The target was a nucleotidyl transferase from Actinomycetota.

Target sequence: MVEREPTDVFDPFAVLTTLARERVSHVVIGGFARVLQGTAEVTRGLDLTPSLHPTNVSNLVRALDHLDATTSDGQALSPDLFEREPFLVLSTSAGELKIVSGPEGTRGYDDLRRHAAAEFLGPGLRVQVASPGDLARMLGALSREGDLEPLVRLRRLMELERQMTRGRGISMER

Starting binder sequence: SLEGLSPPERLWVLWERKDAAIEADYKRRLRALIAKNGGSPNHYDMFAELYGSYKDKKIAAVENYLAQ

Predicted structure:
Amino acid sequence: MVEREPTDVFDPFAVLTTLARERVSHVVIGGFARVLQGTAEVTRGLDLTPSLHPTNVSNLVRALDHLDATTSDGQALSPDLFEREPFLVLSTSAGELKIVSGPEGTRGYDDLRRHAAAEFLGPGLRVQVASPGDLARMLGALSREGDLEPLVRLRRLMELERQMTRGRGISMER
Amino acid sequence: SLEGLSPPERLWVLWERKDAAIEADYKRRLRALIAKNGGSPNHYDMFAELYGSYKDKKIAAVENYLAQ
């Protein structure tokens, strides 16, 4: 058994379980989402895009309190913070968490949710994960060095999805 | 049951069965991983390996179907 060092804590399941308990609507994006789509990336944080409906923001604040979430500059986790800050980095008891209300290249939660698919991560834990297409869109908009390999993988997944849709449509017509 | 299906429909059903079997095996292995680790899959490296293998099998099953 390999013990995890305190500074290297990354337990996305603790975060996602807390969000599920508090009924927080969100879409998993970023590196962890890409791993869930099958890339061979190493990720050290969880990125998600929440719904900004007032009830959901209330639920989110409660969930973040359970996780002992803090900003680097000590800002209060009030509901209006998530509207003011389209990209917010939090330290939590379970590792780094980024709340990305306005992901580059998207129109936010409703845009991402339209193509998201549920992934089973444990009993009582199914999470919405951004589609390969939306993940590729977000990576392209960020224009970061080193993003080419994940983009190639994501574009291949997009092509397989298209081929399956065409194949299924043709099969159903016969 | 494959009875009465056209050849394309049979291929689709066989793919669905393979896909479901891959998913069932993943869920079985994930539940075992969670049980081993005190009720949480908080050992990310072990999860990532399990999930990667699962996704590789799912992708291979899709590729096999599309090749037919």

All structures and binding outcomes described here were computed, and none was measured in an experiment.

## Variant 1: positions 12 and 31

Changing binder tryptophan 12 to glutamate and arginine 31 to methionine left predicted affinity about the same. In the binder's first helix, Trp12 had rested against target Met164 and Arg168. Glutamate gave up Met164 but formed a salt bridge with Arg168, while Met31 reached target Pro123. New contacts may have offset the lost aromatic surface, and neither edit was kept.

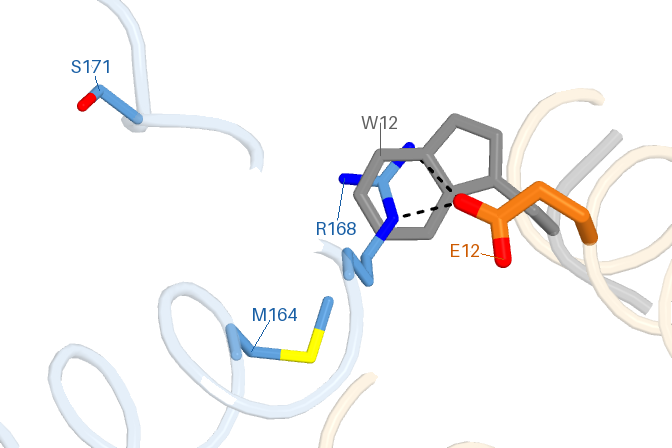
Tryptophan 12 to glutamate near target Met164, Arg168 and Ser171, with the old side chain gray, the new one orange and target residues blue. The close-ups each come from a single predicted structure, whose polar contacts are dashed; the text goes by what most predictions agree on, which may be fewer bonds.

## Variant 2: positions 27 and 51

Lysine 27 to histidine with tyrosine 51 to phenylalanine was predicted to boost binding. Binder Lys27 had lain on target Phe120, close to the like charge of Arg126, and the largely neutral histidine kept the Phe120 contact without that repulsion. In the binder's second helix, Phe51 lost the tyrosine's hydrogen bonds to target Glu119 and the Leu36 backbone but lay against both residues. Either edit could account for the gain, and the pair became the best design so far.

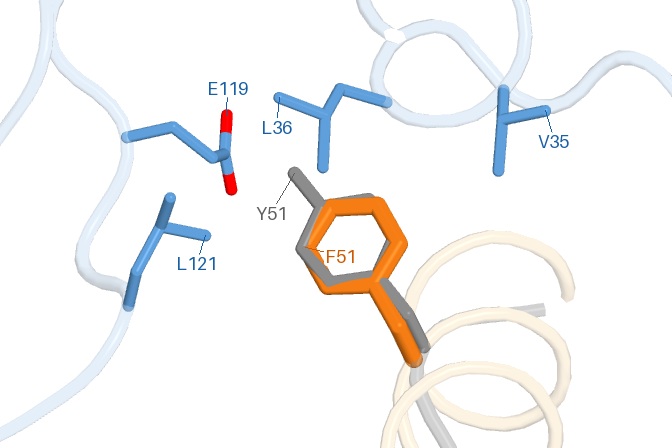
Tyrosine 51 to phenylalanine, with target Val35, Leu36, Glu119 and Leu121.

## Variant 3: positions 8 and 9

With proline 8 to glycine and glutamate 9 to leucine, predicted affinity fell sharply. Both binder residues had only grazed the target near Ser171, and the variant could not be placed reliably. Such faint contacts do not explain the loss, although swapping rigid proline for flexible glycine may have loosened the start of the first helix. The edits were dropped.

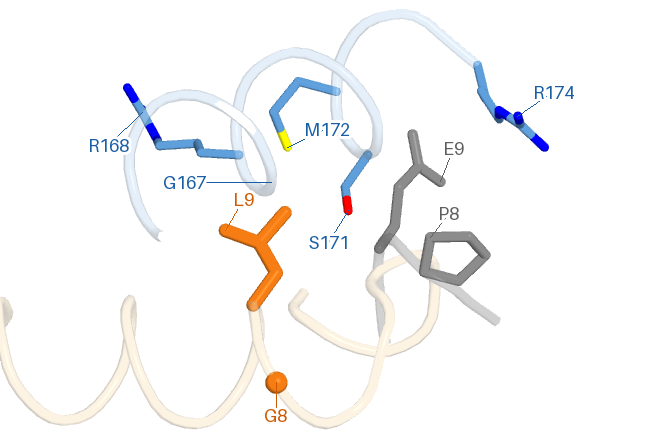
Proline 8 to glycine and glutamate 9 to leucine, overlaid on the earlier design's pose near target Arg168, Ser171 and Arg174.

## Variant 4: positions 26 and 44

Tyrosine 26 to tryptophan with tyrosine 44 to leucine was strongly disfavored by the calculation and was discarded. Binder Tyr26 had lain against target Phe120 and hydrogen-bonded to its backbone, while binder Tyr44 had met a hydrophobic cluster of target Phe10, Pro12, Phe13 and Phe32. No dependable binding mode emerged. Tryptophan lacks the hydroxyl and leucine offers less surface than an aromatic ring, so either could have been responsible.

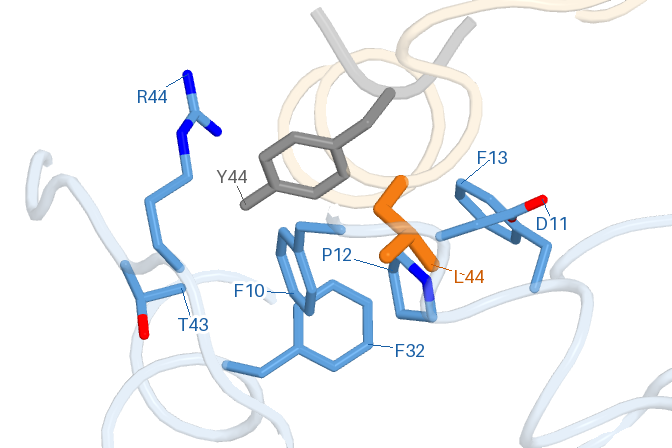
Tyrosine 44 to leucine, overlaid on the earlier design's pose among target Phe10, Pro12, Phe13 and Phe32.

## Variant 5: positions 9 and 30

Glutamate 9 to glutamine with leucine 30 to tyrosine was predicted to diminish binding. Binder Gln9 gained hydrogen bonds to the target backbone at Ser171 and Glu173. Binder Tyr30 bonded to the backbone of target Leu121 and touched Leu121 and Gly122, but lost the leucine's contact with Phe120. That contact may have been worth more than the added hydrogen bonds, which must compete with water. Neither edit was retained.

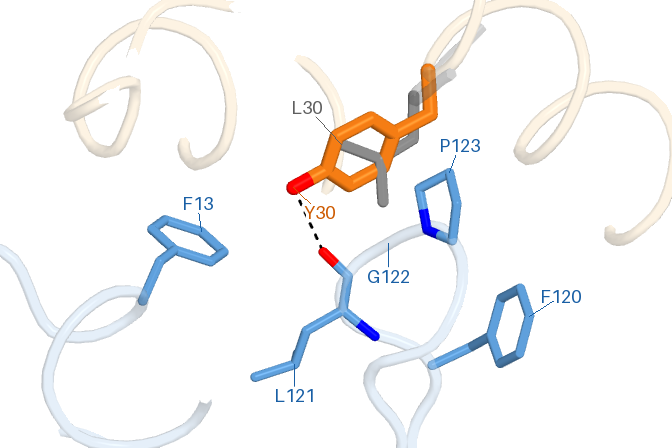
Leucine 30 to tyrosine, with target Phe120, Leu121, Gly122 and Pro123.

## Variant 6: positions 26 and 44

Tyrosine 26 to asparagine with tyrosine 44 to phenylalanine was predicted to destabilize the complex severely and was set aside. The binder's placement was again uncertain. Phenylalanine preserved the ring that had met the target's hydrophobic cluster, whereas asparagine was probably too short to reproduce the contacts of Tyr26 with target Phe120. This made position 26 the likelier cause, without isolating it.

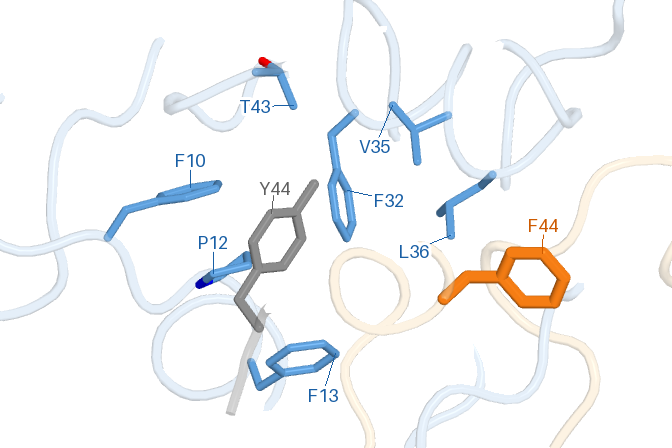
Tyrosine 44 to phenylalanine, overlaid on the earlier design's pose among target Phe10, Pro12, Phe13 and Phe32.

## Variant 7: positions 47 and 66

Predicted affinity fell steeply with phenylalanine 47 to tyrosine and leucine 66 to glutamate. Binder Phe47 had contacted target Phe13, Leu36 and Leu121, but tyrosine held only Phe13. Near the end of the binder's second helix, Leu66 had covered target Gln163 and Met164, whereas glutamate merely brushed Gln163. Both edits put polar groups where nonpolar packing had been, a plausible source of the loss, and both were dropped.

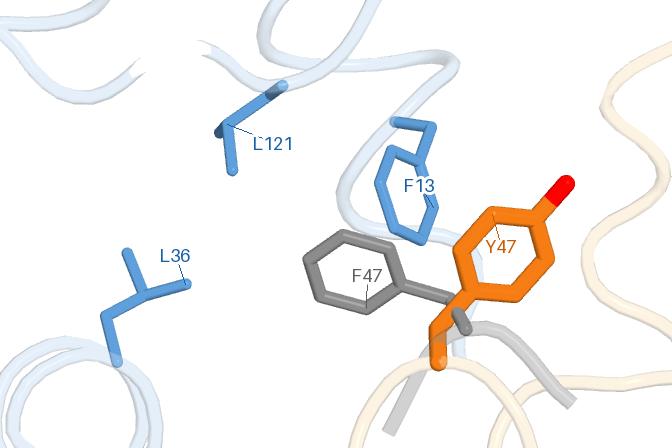
Phenylalanine 47 to tyrosine, with target Phe13, Leu36 and Leu121.

## Variant 8: positions 15 and 51

The calculation favored tryptophan 15 to tyrosine with phenylalanine 51 to histidine. Binder Tyr15 kept the contact with target Met164 using a smaller ring. Binder His51 stayed against target Leu36 and formed a hydrogen bond with Glu119. A ring bearing a polar nitrogen may suit this spot between a nonpolar and an acidic side chain, although its effect was not separated from that of Tyr15. This became the best design so far.

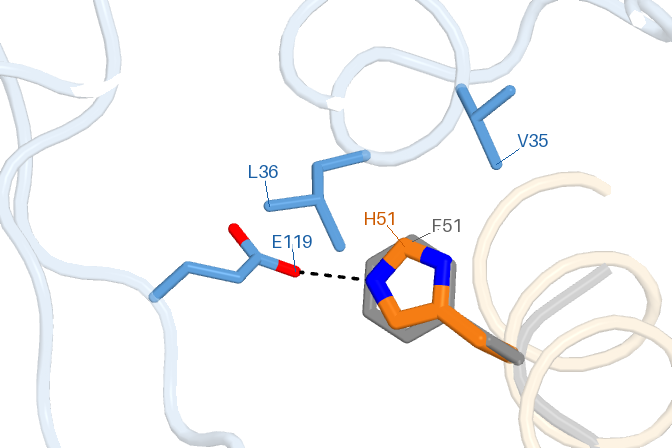
Phenylalanine 51 to histidine, with target Val35, Leu36 and Glu119.

## Variant 9: positions 31 and 47

Arginine 31 to leucine with phenylalanine 47 to isoleucine was predicted to diminish binding greatly. Binder Leu31 touched target Pro123, as the arginine had. Binder Phe47 now spanned target Phe13, Phe32, Leu36 and Leu121, of which isoleucine reached only Phe13. Being hydrophobic was apparently not enough without the reach of the ring. The variant was not carried forward.

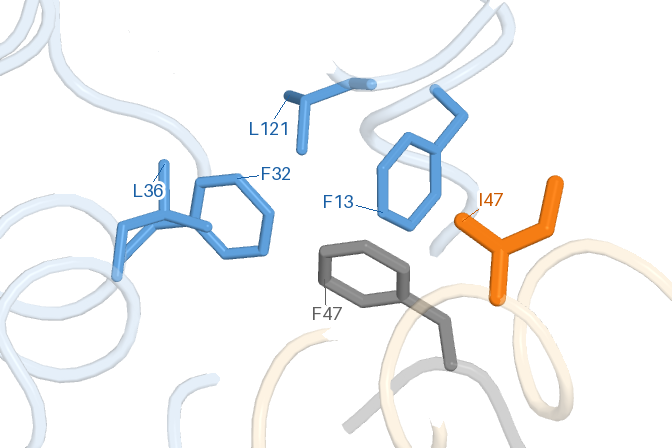
Phenylalanine 47 to isoleucine, with target Phe13, Phe32, Leu36 and Leu121.

## Variant 10: positions 34 and 47

Isoleucine 34 to alanine with phenylalanine 47 to tyrosine produced a large fall in predicted affinity and was discarded. Binder Ile34 had skimmed the target from Leu121 to Pro123, and alanine sat against Pro123. Binder Tyr47 kept target Phe13 and Leu121 but lost Phe32 and Leu36. Tyrosine had now shed contacts here alongside different partner edits, suggesting that this nonpolar pocket accommodated a hydroxyl poorly.

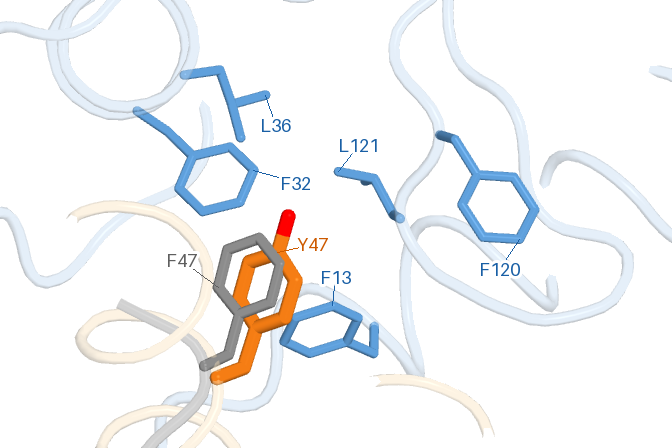
Phenylalanine 47 to tyrosine, with target Phe13, Phe32, Leu36, Phe120 and Leu121.

## Variant 11: positions 26 and 34

Tyrosine 26 to threonine with isoleucine 34 to leucine was heavily disfavored by the calculation. No trustworthy complex was obtained, and neither edit was kept. The exchange at binder position 34 was conservative and peripheral, whereas threonine lacked the length and ring with which Tyr26 had engaged target Phe120. Together with the earlier replacements, this pointed to Tyr26 as a probable anchor on that target strand.

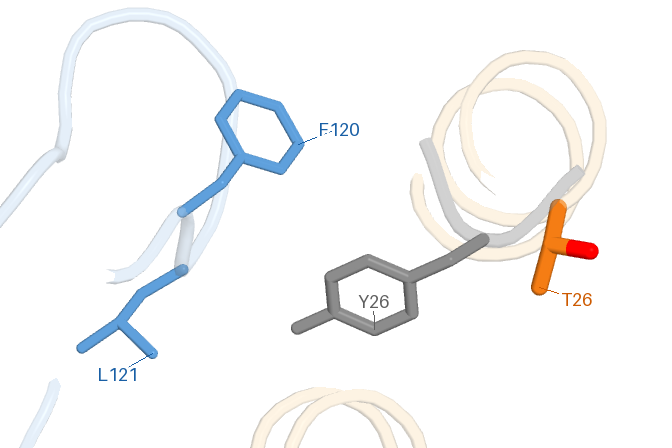
Tyrosine 26 to threonine, overlaid on the earlier design's pose beside target Phe120 and Leu121.

## Variant 12: positions 30 and 44

Leucine 30 to methionine with tyrosine 44 to tryptophan was predicted to destabilize the complex markedly. Binder Met30 preserved the contacts with target Phe120 and Leu121. Binder Trp44 kept target Phe10 and Phe32 and gained Thr43, but lost Pro12 and Phe13. Nearby, binder His43 parted from target Phe13 and binder Phe47 from target Phe32, so the larger ring may have disturbed the whole cluster. Both edits were dropped.

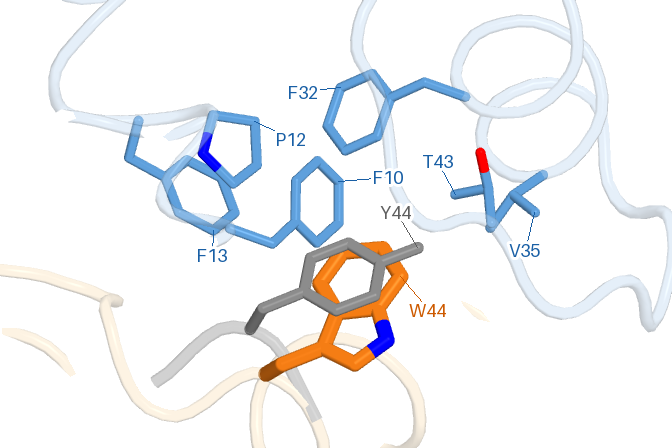
Tyrosine 44 to tryptophan, with target Phe10, Pro12, Phe13, Phe32 and Thr43.

## Variant 13: positions 44 and 66

Predicted affinity fell with tyrosine 44 to phenylalanine and leucine 66 to histidine, and the variant was set aside. Binder Phe44 touched the same target residues as the tyrosine, although binder Phe47 lost target Phe32. Binder His66 kept target Gln163 but lost Met164, and binder Glu63 came away from target Leu160. Poorer nonpolar packing on this target helix could explain the decline, as could the missing hydroxyl at position 44.

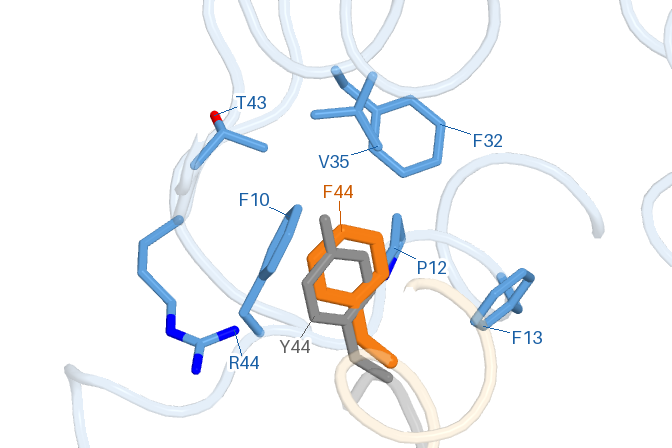
Tyrosine 44 to phenylalanine, with target Phe10, Pro12, Phe13 and Phe32.

## Variant 14: positions 27 and 43

Histidine 27 to glutamate with histidine 43 to tyrosine was predicted to stabilize the complex. Binder Glu27 stayed on target Phe120 and added a salt bridge with Arg126, and binder Arg31 also came to rest on Phe120. Binder Tyr43 met target Phe13, as the histidine had, but with a larger, less polar ring. Charge pairing, better aromatic packing or both may have helped. The pair became the best design so far.

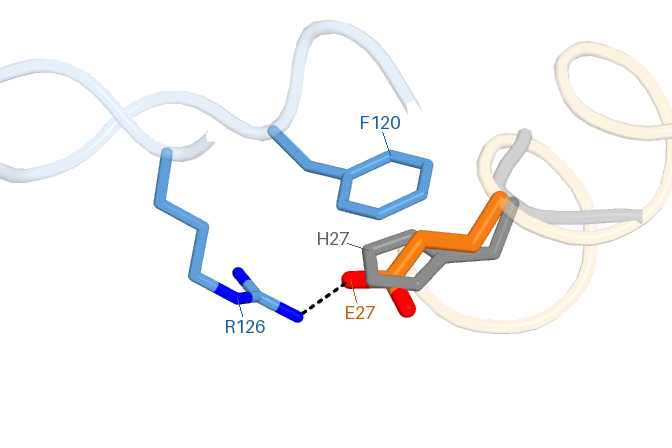
Histidine 27 to glutamate, with target Phe120 and Arg126.

## Variant 15: positions 47 and 66

Phenylalanine 47 to arginine with leucine 66 to methionine sharply lowered predicted affinity and was discarded. The variant had no well-defined position on the target. Methionine kept binder position 66 nonpolar, but arginine introduced a charge where Phe47 had sat among target Phe13, Phe32, Leu36 and Leu121. The cost of burying that charge was the likelier cause.

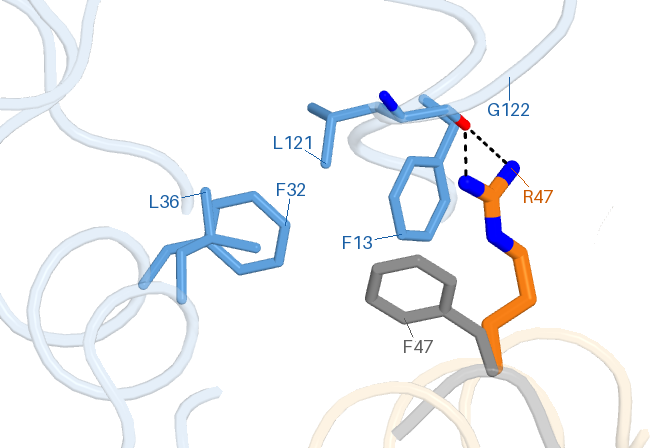
Phenylalanine 47 to arginine, overlaid on the earlier design's pose among target Phe13, Phe32, Leu36 and Leu121.

## Variant 16: positions 27 and 43

The calculation strongly disfavored glutamate 27 to lysine with tyrosine 43 to isoleucine. Binder Lys27 still touched target Phe120, but the salt bridge with Arg126 gave way to an encounter between like charges. Binder Ile43 made no lasting contact with the target, and binder Tyr44 also lost its hold on target Phe13. Either the charge reversal or the uncovering of Phe13 could have been costly, and neither edit was kept.

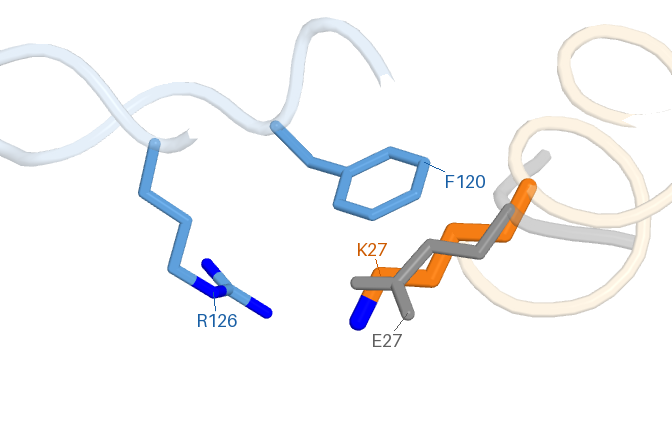
Glutamate 27 to lysine, with target Phe120 and Arg126.

## Variant 17: positions 27 and 66

Glutamate 27 to lysine with leucine 66 to valine left predicted binding essentially unchanged, so the best design so far stood. Binder Lys27 again sat near target Arg126, and binder Val66 preserved the contacts with target Gln163 and Met164. Unless valine compensated for it, the charge reversal cost little. By inference, the previous variant suffered mainly from losing the ring at binder position 43.

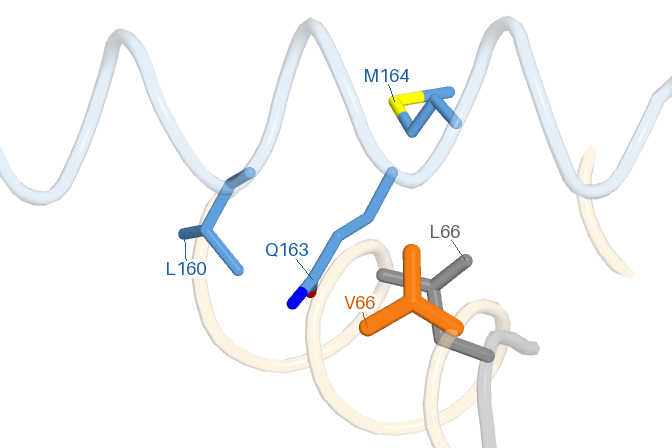
Leucine 66 to valine, with target Leu160, Gln163 and Met164.

## The final design

The best design overall was variant 14, which had a confidently modelled interface and was predicted to bind far better than the starting binder. It differed from the start by tryptophan 15 to tyrosine, lysine 27 to glutamate, histidine 43 to tyrosine and tyrosine 51 to histidine.

Final binder sequence: SLEGLSPPERLWVLYERKDAAIEADYERRLRALIAKNGGSPNYYDMFAELHGSYKDKKIAAVENYLAQ

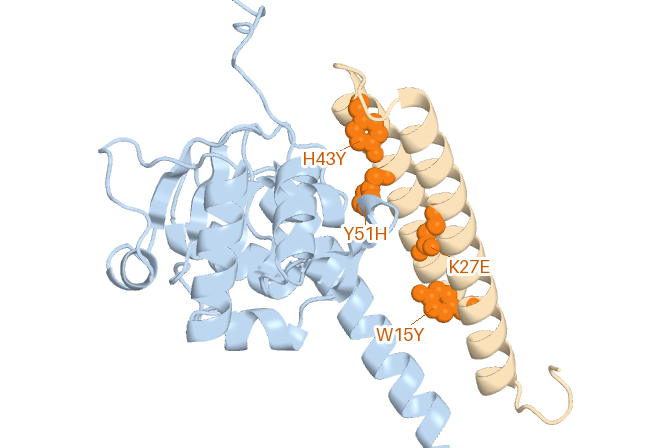
The whole final complex, with the target pale blue, the binder pale orange and the side chains that differ from the start as orange spheres.

## What the predictions favor

The predictions favored an aromatic core on the binder's second helix: Phe47 among target Phe13, Phe32, Leu36 and Leu121, Tyr44 against target Phe10, Pro12, Phe13 and Phe32, and a ring at position 43 over target Phe13. On the first helix, they favored Tyr26, with its hydrogen bond to the backbone of target Phe120, and Leu30 against target Phe120 and Leu121. Every variant that replaced binder residue 26, 30, 44 or 47 had lower predicted affinity, though each also carried a second edit.

Around this core, the favored design placed binder His51 and Lys55 by target Glu119, and binder Glu27 by target Arg126, although that last pairing appeared dispensable. Along the target helix bearing Leu157, Leu160 and Met164, it used binder Trp12, Tyr15, Ile59, Val62, Tyr65 and Leu66 for nonpolar contact, with a salt bridge from binder Glu63 to target Arg156. Valine also appeared acceptable at binder position 66.

The predictions argued against a hydroxyl, a charge or a shorter branched side chain at binder position 47, a larger or smaller residue at 44, and loss of the tyrosine at 26 or the ring at 43. More tentatively, they disfavored polar residues at 66 and the pairing of glycine at 8 with leucine at 9.